The target was a HEPN domain-containing protein from Cyanobacteriota, and the starting design was a minibinder of 63 residues. Every structure described here was modelled and every outcome was a computed ranking of the interface; no binding was measured.

Target sequence: MTAKSNLPEAWLAKAEADLQAAELLLNAANPLLDIVCYHAQQCAEKCLKGYLVAHSVPFKFVHELTYLTRLCAEQEPAFFELMDMASELQDYATGVRYPDDDLDEPTLREAQRAVNCAKEVRAFVMQRV

Starting binder sequence: DSERIELLFFIYDLFVKKQKRNRGSSRRVRAEIREAFFRVFRAALSGSGDPEDIRRRLRELAA

Here is the predicted structure of the unmutated complex.
């Protein structure tokens, strides 16, 4: 029996579930915008991990999208096209941990952007696995 | 086009260092850093600009 974490399609199926969760929460009457961004980030993370699994590239179990994107770019430099979105999405999902005079929570526009970034990362990866 | 690929990895490394130094900064400050680096990153990605000038500007941004 093959471990599912060794199957790119298992990672992509879970990524799709995260995207569906993000979209559902975004459209709720009282959206939890930080949770939307979290699931969008998780979608992108799992897509990148699915790519790395498909190419037998080991990776650390971390939540840093730019690290995963860099590993993908070592296999296929076209992944550098995702680096800007990966960094942006990572920031939305982790947020500013220290309260200061700025708001810590994402805006609606930021959450919408996060979902769009996740979709683009997913579409990019789906063409290459 | 290995020189351009090397430049892209160089930009990534400097950006990561800058972001680590700014983990406690506001989202706005971290977004400004991201915008500054990725403006140059996109120039390197498209092949425009002198690579040595790009490296110098990135070192100034990373300081």
């Amino acid at each position: 029996m093959t471990a599912k974490s060794n199957l790119p399609e298992a990672w992509l199926a879970k990524a799709e579930a995260d995207l569906q969760a993000a979209e559902l929460l975004l459209n709720a009457a009282n959206p939890l915008l930080d949770i939307v961004c979290y699931h969008a980030q998780q979608c992108a993370e799992k897509c990148l991990k699915g790519y790395l699994v498909a190419h037998s590239v080991p990776f650390k179990f971390v939540h840093e999208l730019t690290y995963l994107t860099r590993l993908c770019a070592e296999q296929e430099p076209a992944f550098f096209e995702l680096m800007d979105m990966a960094s942006e999405l990572q920031d939305y999902a982790t947020g500013v941990r220290y309260p200061d005079d700025d708001l810590d929570e994402p805006t609606l526009r930021e959450a919408q952007r996060a979902v769009n970034c996740a979709k683009e990362v997913r579409a990019f990866v789906m063409q290459r696995v | 086009d290995s020189e351009r690929i090397e430049l892209l990895f160089f930009i990534y490394d400097l950006f990561v260092k800058k972001q680590k130094r700014n983990r406690g900064s506001s989202r706005r400050v971290r977004a400004e850093i991201r915008e500054a680096f990725f403006r140059v990153f996109r120039a390197a990605l498209s092949g425009s600009g002198d690579p040595e000038d790009i490296r110098r500007r990135l070192r100034e941004l990373a300081a």

In the modelled complex, two binder helices and the loop between them faced the target. On helix 1, binder residues I5, L8, F9 and Y12 lay over a target surface that included R70, P77, F80 and M83, while D13 formed a salt bridge with target R70 and F15 rested on target S87. On helix 2, F38, F41 and L45 covered target residues from F80 to S87. Around them, binder arginines met acidic target residues: R27 paired with E110, R30 and R34 with D91, and R42 with D84. In the loop, binder S26 touched target D102.

The first variant carried S26R+A31R, in the loop and on helix 2. S26R+A31R was expected to improve binding, and both edits passed into the parent. The new R26 still lay against target D102, as the serine had, and R31 made no lasting contact, as with the alanine. Elsewhere, binder R34 gained a hydrogen bond to target S87 and L45 reached F80, while R27 lost its salt bridge with E110. These contacts do not clearly explain the gain; added positive charge near an acidic part of the target may have contributed.

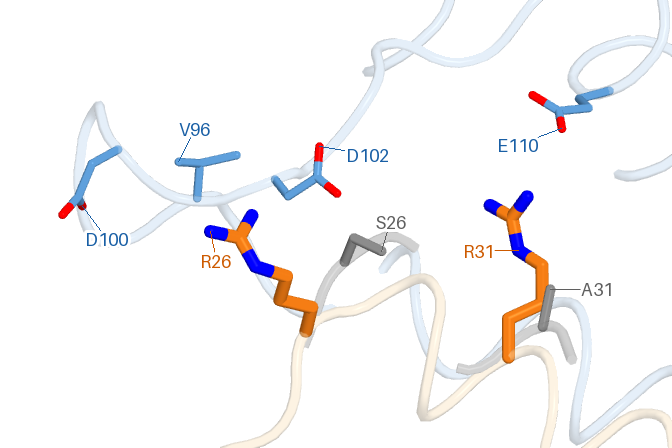
S26R and A31R on the binder, with the old side chains in gray, the new ones in orange and target residues V96, D100, D102 and E110 in blue. These views use one predicted model apiece and draw its polar contacts as dashes; the discussion ignores those that don't recur across predictions.

The next variant carried Y12L, in the middle of helix 1. Y12L likely made the binder a tighter one than the parent, and leucine was kept. In the parent, Y12 had touched target T66, R70 and M83 and its side chain had hydrogen-bonded to the backbone of Y67; L12 kept only M83. The binder also shifted on the target, bringing I5 onto F80, F15 back onto S87 and the backbone of R27 into a hydrogen bond with D104. The gain may therefore reflect the new placement more than the leucine's own contacts.

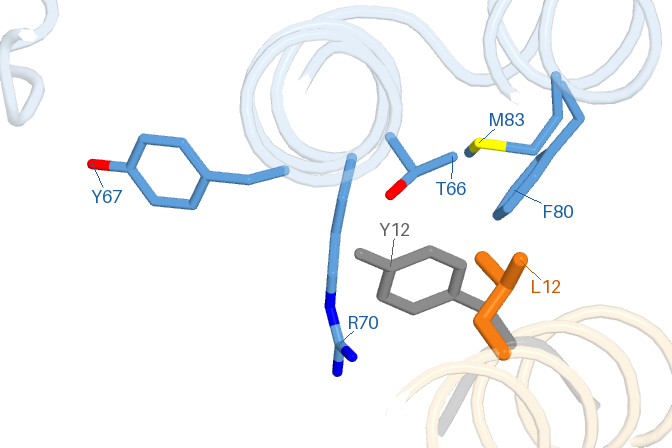
Y12L on the binder, beside target residues T66, Y67, R70, F80 and M83.

I5Y+R34Y changed one residue near the start of helix 1 and one on helix 2. Seemingly, this variant's affinity for the target was far lower than the parent's, so neither edit was kept. Y5 held F80 and added P77. At position 34, the arginine had touched target S87 and E88 and formed a salt bridge with D91; the tyrosine kept a hydrogen bond and packing with D91 only. Loss of positive charge beside these acids is a plausible cause, but the two edits were not separated.

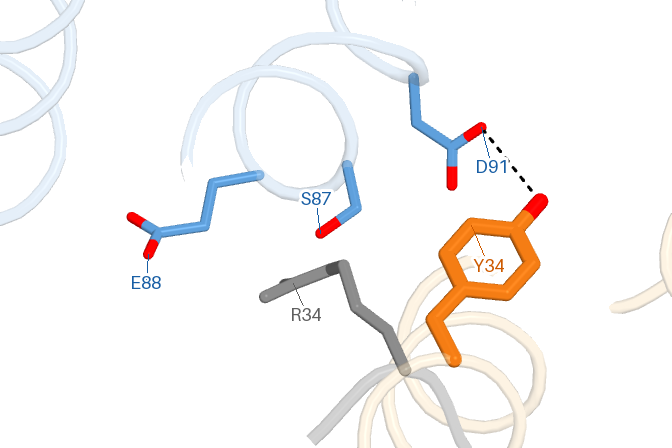
R34Y on the binder, beside target residues S87, E88 and D91.

G24I+F38N altered the loop and the center of helix 2. Computationally, the binder carrying both edits bound very unfavorably compared with the parent, which stayed unchanged. G24 had offered a backbone hydrogen bond to target Y98, and F38 had packed against M83, D84 and S87. The model did not place the variant reliably, so its new contacts cannot be read. Exchanging a large aromatic side chain for a small polar one beside M83 may have hurt, though G24I could equally be responsible.

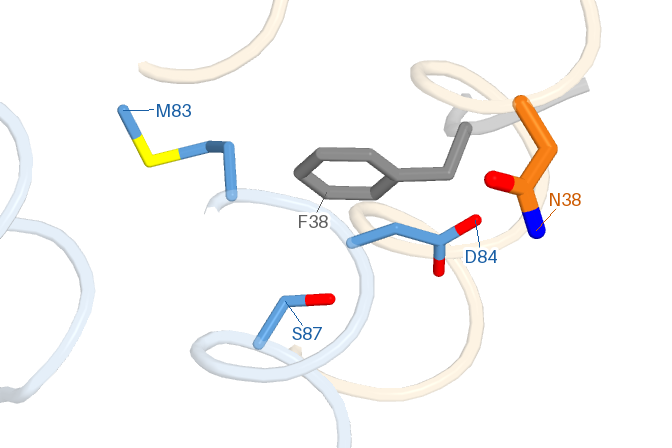
F38N on the binder, laid onto the parent's pose beside target residues M83, D84 and S87.

R23A shortened a side chain in the loop. The variant was predicted to bind the target about as well as the parent, and arginine was retained. R23 had only grazed target G95 and V96, and A23 made no lasting contact. With so little interaction to lose, a neutral result is what the contacts would suggest.

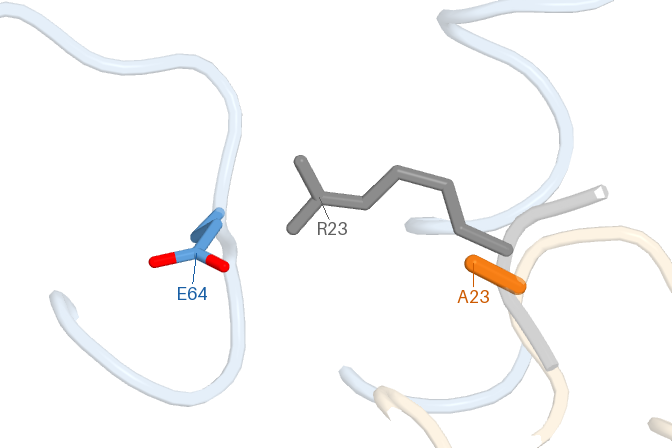
R23A in the binder loop, with target residue E64 drawn.

R23A+F38M combined that loop edit with a change on helix 2. The pair was expected to leave binding about as it was, and the parent did not change. A23 again did little, now grazing target T94. M38 kept the contacts of F38 with M83 and D84 but gave up S87, while nearby L12 gained F80 and R34 gained packing on D91. Methionine is also large and hydrophobic, which may be why it could stand in for phenylalanine.

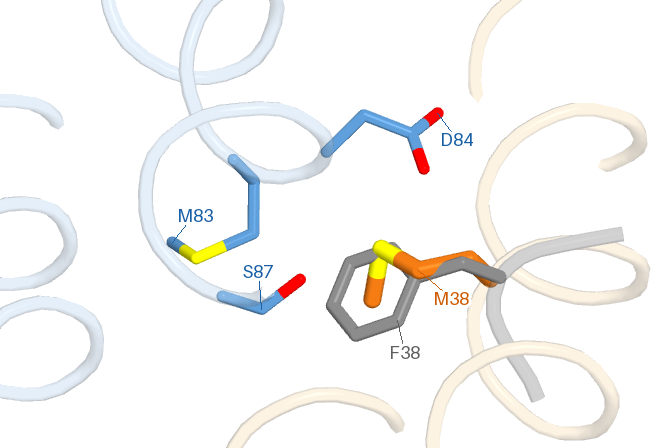
F38M on the binder, from the variant that also carried R23A, beside target residues M83, D84 and S87.

F9Y+R27H edited helix 1 and the beginning of helix 2. The pair likely made the binder looser than the parent, and neither edit was carried forward. Y9 touched the same target residues as F9 had: R70, E74 and F80. At position 27, the arginine's backbone and side chain had both hydrogen-bonded to D104; histidine still packed there, but its side chain bonded to the backbone of D91 instead. The contacts point toward R27H, perhaps because histidine is shorter and less reliably charged, but the pair does not prove it.

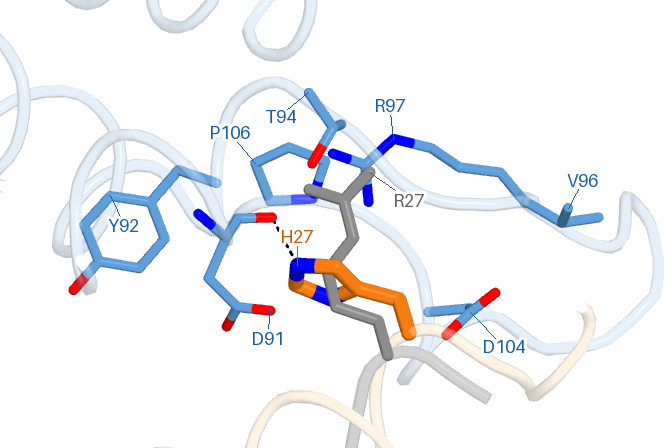
R27H on the binder, beside target residues D91, Y92, T94, V96, R97, D104 and P106.

F38M was then modelled alone. Seemingly, this variant's affinity for the target was about the same as the parent's, so phenylalanine stayed for the time being. M38 again covered M83 and D84 without S87, and F9 and L12 picked up contacts with target A73 and F80. The small loss and small gains may have offset each other.

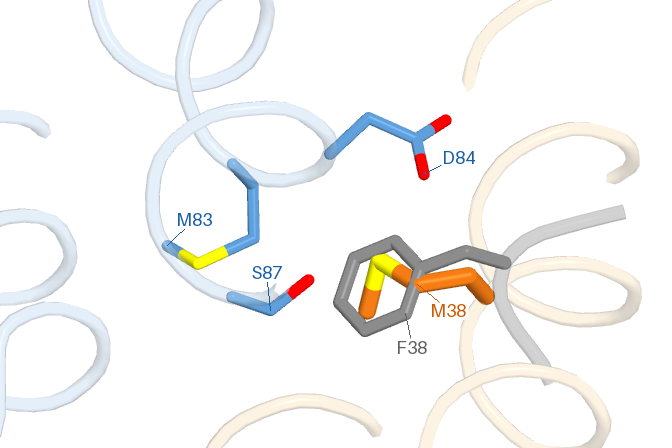
F38M as a single edit on the binder, beside target residues M83, D84 and S87.

F15L+F41M trimmed an aromatic residue on each helix. Computationally, the binder carrying both bound very unfavorably compared with the parent, and both phenylalanines were retained. L15 lost the contact that F15 had made with target S87, and M41 kept M83 but not F80. Neither aliphatic side chain replaced the full aromatic contact, which may explain the drop; the share of each edit is unknown.

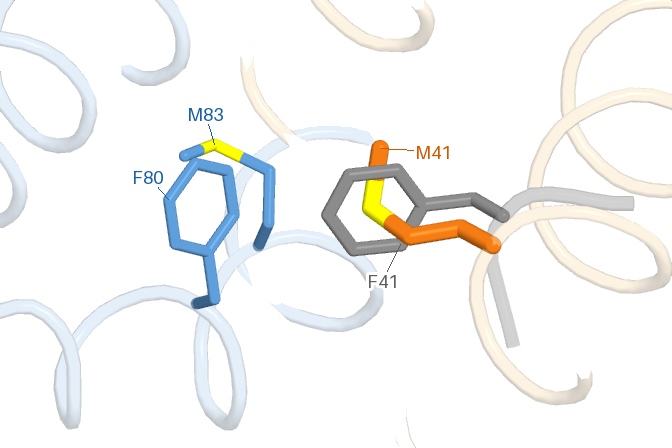
F41M on the binder, beside target residues F80 and M83.

F9N+F38M placed a small polar residue on helix 1 and methionine on helix 2. This variant was predicted to bind the target more tightly than the parent, and both edits were carried forward. F9 had packed against target R70, E74 and F80; N9 instead hydrogen-bonded to R70 through both its backbone and its side chain. M38 kept M83 and D84. Binder R30 also gained a side-chain hydrogen bond to the backbone of V96, although R34 lost its salt bridge with D91. Since F38M alone had been neutral, the gain seems to come from N9, or from N9 and M38 together.

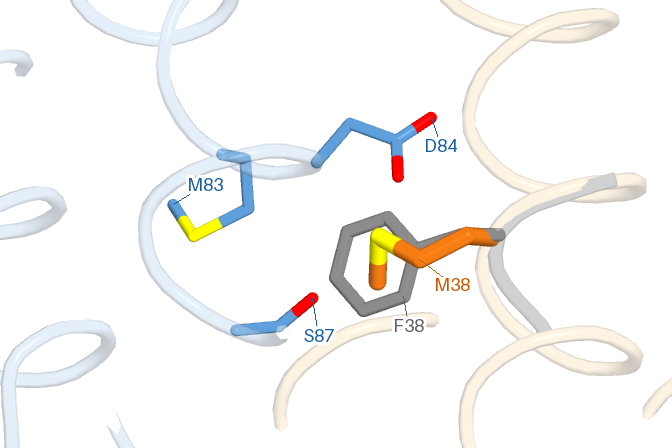
F38M on the binder, from the variant that also carried F9N, beside target residues M83, D84 and S87.

Q19Y introduced an aromatic residue near the end of helix 1. It was expected to weaken binding greatly, and glutamine remained in the parent. Q19 had barely met target Q90, whereas Y19 hydrogen-bonded to D91. Meanwhile, binder R26 lost its packing on Y98 and its salt bridge with D100, and R30 lost its salt bridge with D91. The bulkier tyrosine may have gained its bond at the expense of these charged contacts.

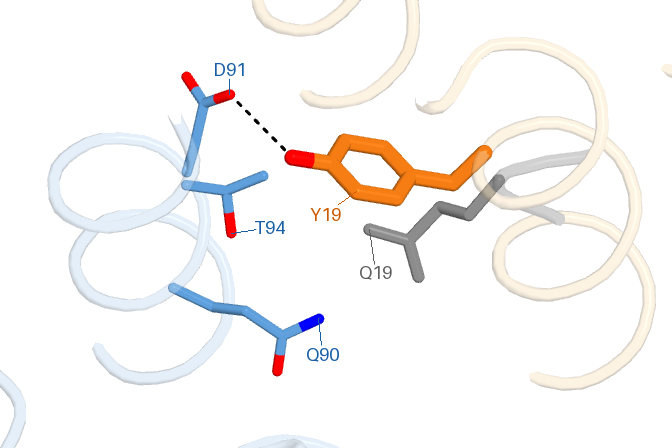
Q19Y on the binder, beside target residues Q90, D91 and T94.

R27I+F41M changed two residues of helix 2. The pair likely made the binder much looser than the parent, and neither edit was kept. R27 had been held at D104 by its backbone, had bonded through its side chain to the backbone of E105, and had formed a salt bridge with E110. F41 had covered F80 and M83. No dependable placement was obtained for the variant. Isoleucine cannot supply a positive charge among these acids, a likely but unisolated reason.

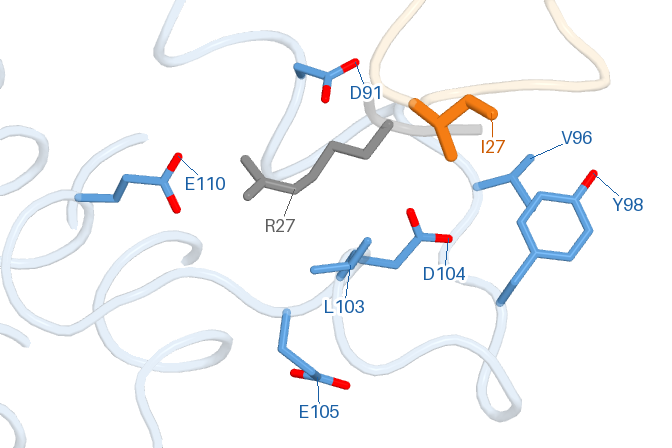
R27I on the binder, laid onto the parent's pose beside target residues D91, V96, Y98, L103, D104, E105 and E110.

L12I exchanged one aliphatic residue for another on helix 1. Seemingly, this variant's affinity for the target was far lower than the parent's, and leucine was retained. I12 still met target R70 and M83 but lost F80. Farther away, R27 lost its backbone hydrogen bond to D104, and R30 lost its contacts with G95 and V96. The two side chains are equally large and similarly hydrophobic, so shape is the likelier cause.

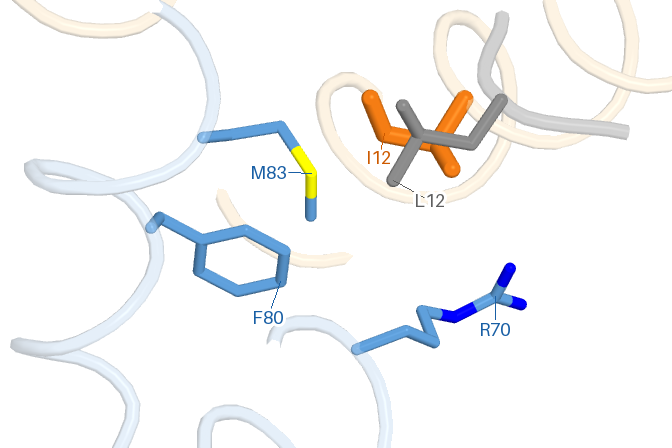
L12I on the binder, beside target residues R70, F80 and M83.

R34E+M38L altered two neighboring positions on the interface side of helix 2. Computationally, the binder carrying both edits bound very unfavorably compared with the parent, which was left as it was. R34 had lain against target S87 and E88, and M38 against M83 and D84. The variant's placement was too uncertain to show what replaced those contacts. A negative side chain near E88 would be expected to repel, but M38L was not tested separately.

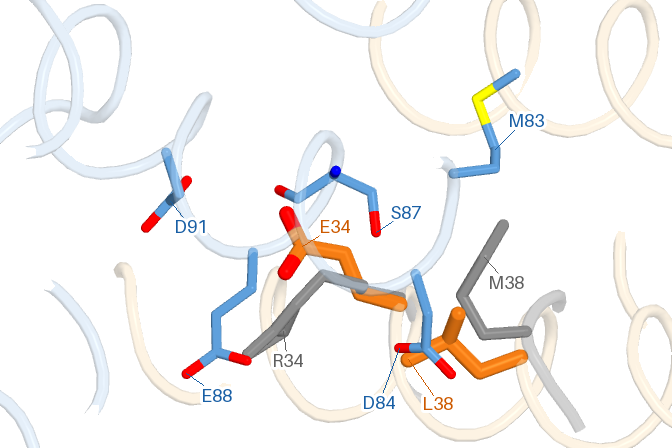
R34E and M38L on the binder, laid onto the parent's pose beside target residues M83, D84, S87, E88 and D91.

N9W+R30E changed one residue on each helix. The variant was predicted to bind the target far less tightly than the parent, and both original residues stayed. W9 packed broadly over R70, A73, E74 and F80 but lost both hydrogen bonds to R70. E30 made no lasting contact, whereas R30 had paired with D91, touched G95 and bonded to the backbone of V96. Reversing the charge opposite D91 is a plausible cause, alongside the loss of N9.

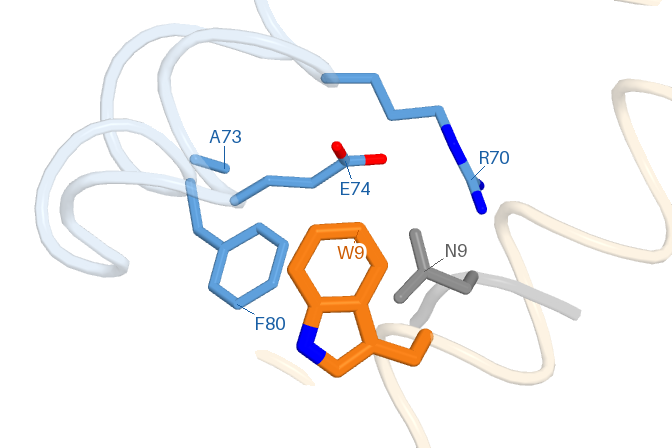
N9W on the binder, beside target residues R70, A73, E74 and F80.

R27A removed most of the side chain at the start of helix 2. It was expected to weaken binding severely, and arginine was kept. A27 only brushed target L103 and D104, losing the hydrogen bonds to D104 and E105 and the salt bridge with E110. Binder R34 regained D91, but R26 lost Y98 and D100. As a single edit, this suggests that the long, charged side chain of R27 matters in its own right.

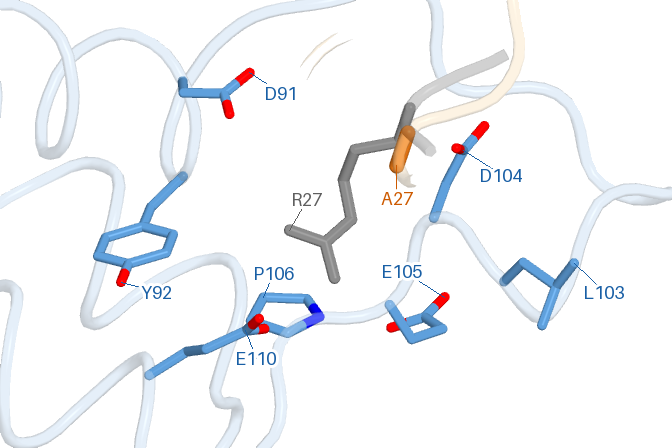
R27A on the binder, beside target residues D91, Y92, L103, D104, E105, P106 and E110.

N9Q+R26T edited helix 1 and the loop. The pair likely made the binder looser than the parent, and neither edit was adopted. Q9 preserved both hydrogen bonds to R70 and added packing on F80. T26, however, merely skimmed D104, where R26 had packed on Y98 and formed salt bridges with D100 and D101. The lost charge makes R26T the more likely source of the decline, though the edits were not separated.

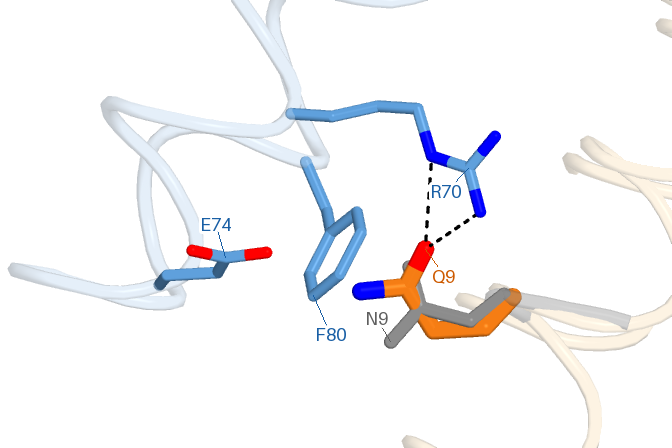
N9Q on the binder, beside target residues R70, E74 and F80.

F15K put a charged residue on helix 1. Seemingly, this variant's affinity for the target was far lower than the parent's, and phenylalanine stayed. K15 replaced packing on target S87 with a hydrogen bond to it. R34 regained D91, while R30 lost its salt bridge there and R26 lost Y98. The new bond apparently did not make up for the missing aromatic surface.

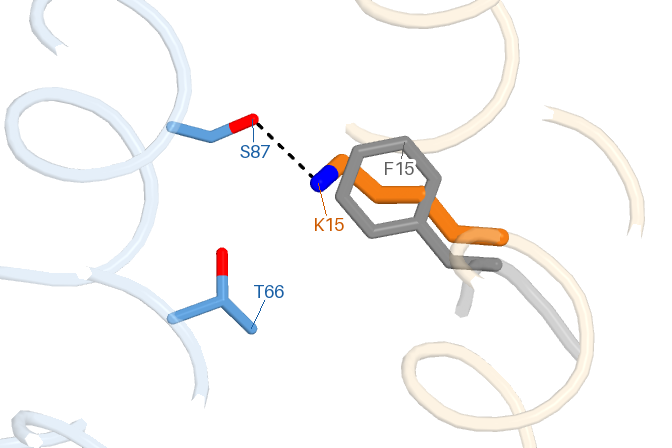
F15K on the binder, beside target residues T66 and S87.

L45D placed an acid on helix 2. Computationally, the binder carrying it bound very unfavorably compared with the parent, so leucine was retained. L45 had packed against target F80 and E81; the aspartate variant could not be placed with confidence. An acid here gives up hydrophobic contact and brings negative charge near E81, either of which could account for the loss.

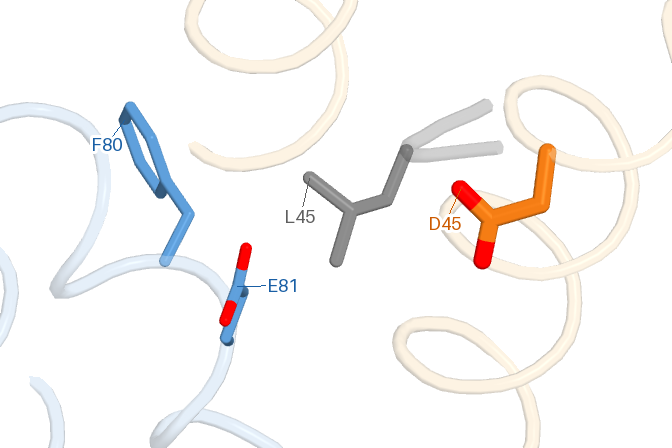
L45D on the binder, laid onto the parent's pose beside target residues F80 and E81.

The best design was therefore the one that joined S26R, A31R, Y12L, F9N and F38M. It was predicted to bind far better than the starting design, and its modelled interface was confident.

Final binder sequence: DSERIELLNFILDLFVKKQKRNRGSRRRVRREIREAFMRVFRAALSGSGDPEDIRRRLRELAA

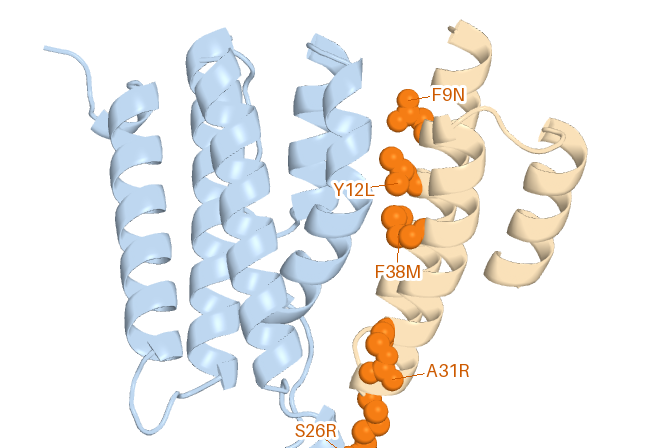
The whole final complex, with the target in pale blue, the binder in pale orange and the side chains that differ from the start as orange spheres.

Overall, the predictions favor a binder with a hydrophobic center and a positively charged edge. Binder I5, L8, L12, F41 and L45 cover target F80, M83 or both. Position 12 favors leucine over both tyrosine and isoleucine, and position 45 should not carry an acid. Position 38 accepts phenylalanine or methionine; asparagine and leucine failed there only alongside other edits. F15 should stay aromatic: lysine was predicted to be much worse, and leucine also failed, though in a pair.

Position 9 favors a small polar residue that can hydrogen-bond to target R70. Asparagine did best there, while wider packing by tryptophan came with a poor result that R30E may have caused. Binder D13 also pairs with R70, but it was never varied.

Around the edge, arginines suit the target's acids. R27 has the clearest support, because alanine alone was strongly unfavorable. R26, facing D100 and D101, and R30, facing D91, look useful, but their replacements were tested only in pairs. At position 34, tyrosine and glutamate both appeared in failed pairs, yet a salt bridge with D91 is not essential, since the best design lacks it. R42 pairs with D84 and was not tested.

The predictions advise against acids facing the acidic surface, and against a bulky aromatic at position 19, where a new bond to D91 came with the loss of arginine contacts. R23 appears free to change, as alanine was neutral there. Gaining a contact was not enough by itself: several variants did so and were still predicted to bind less well.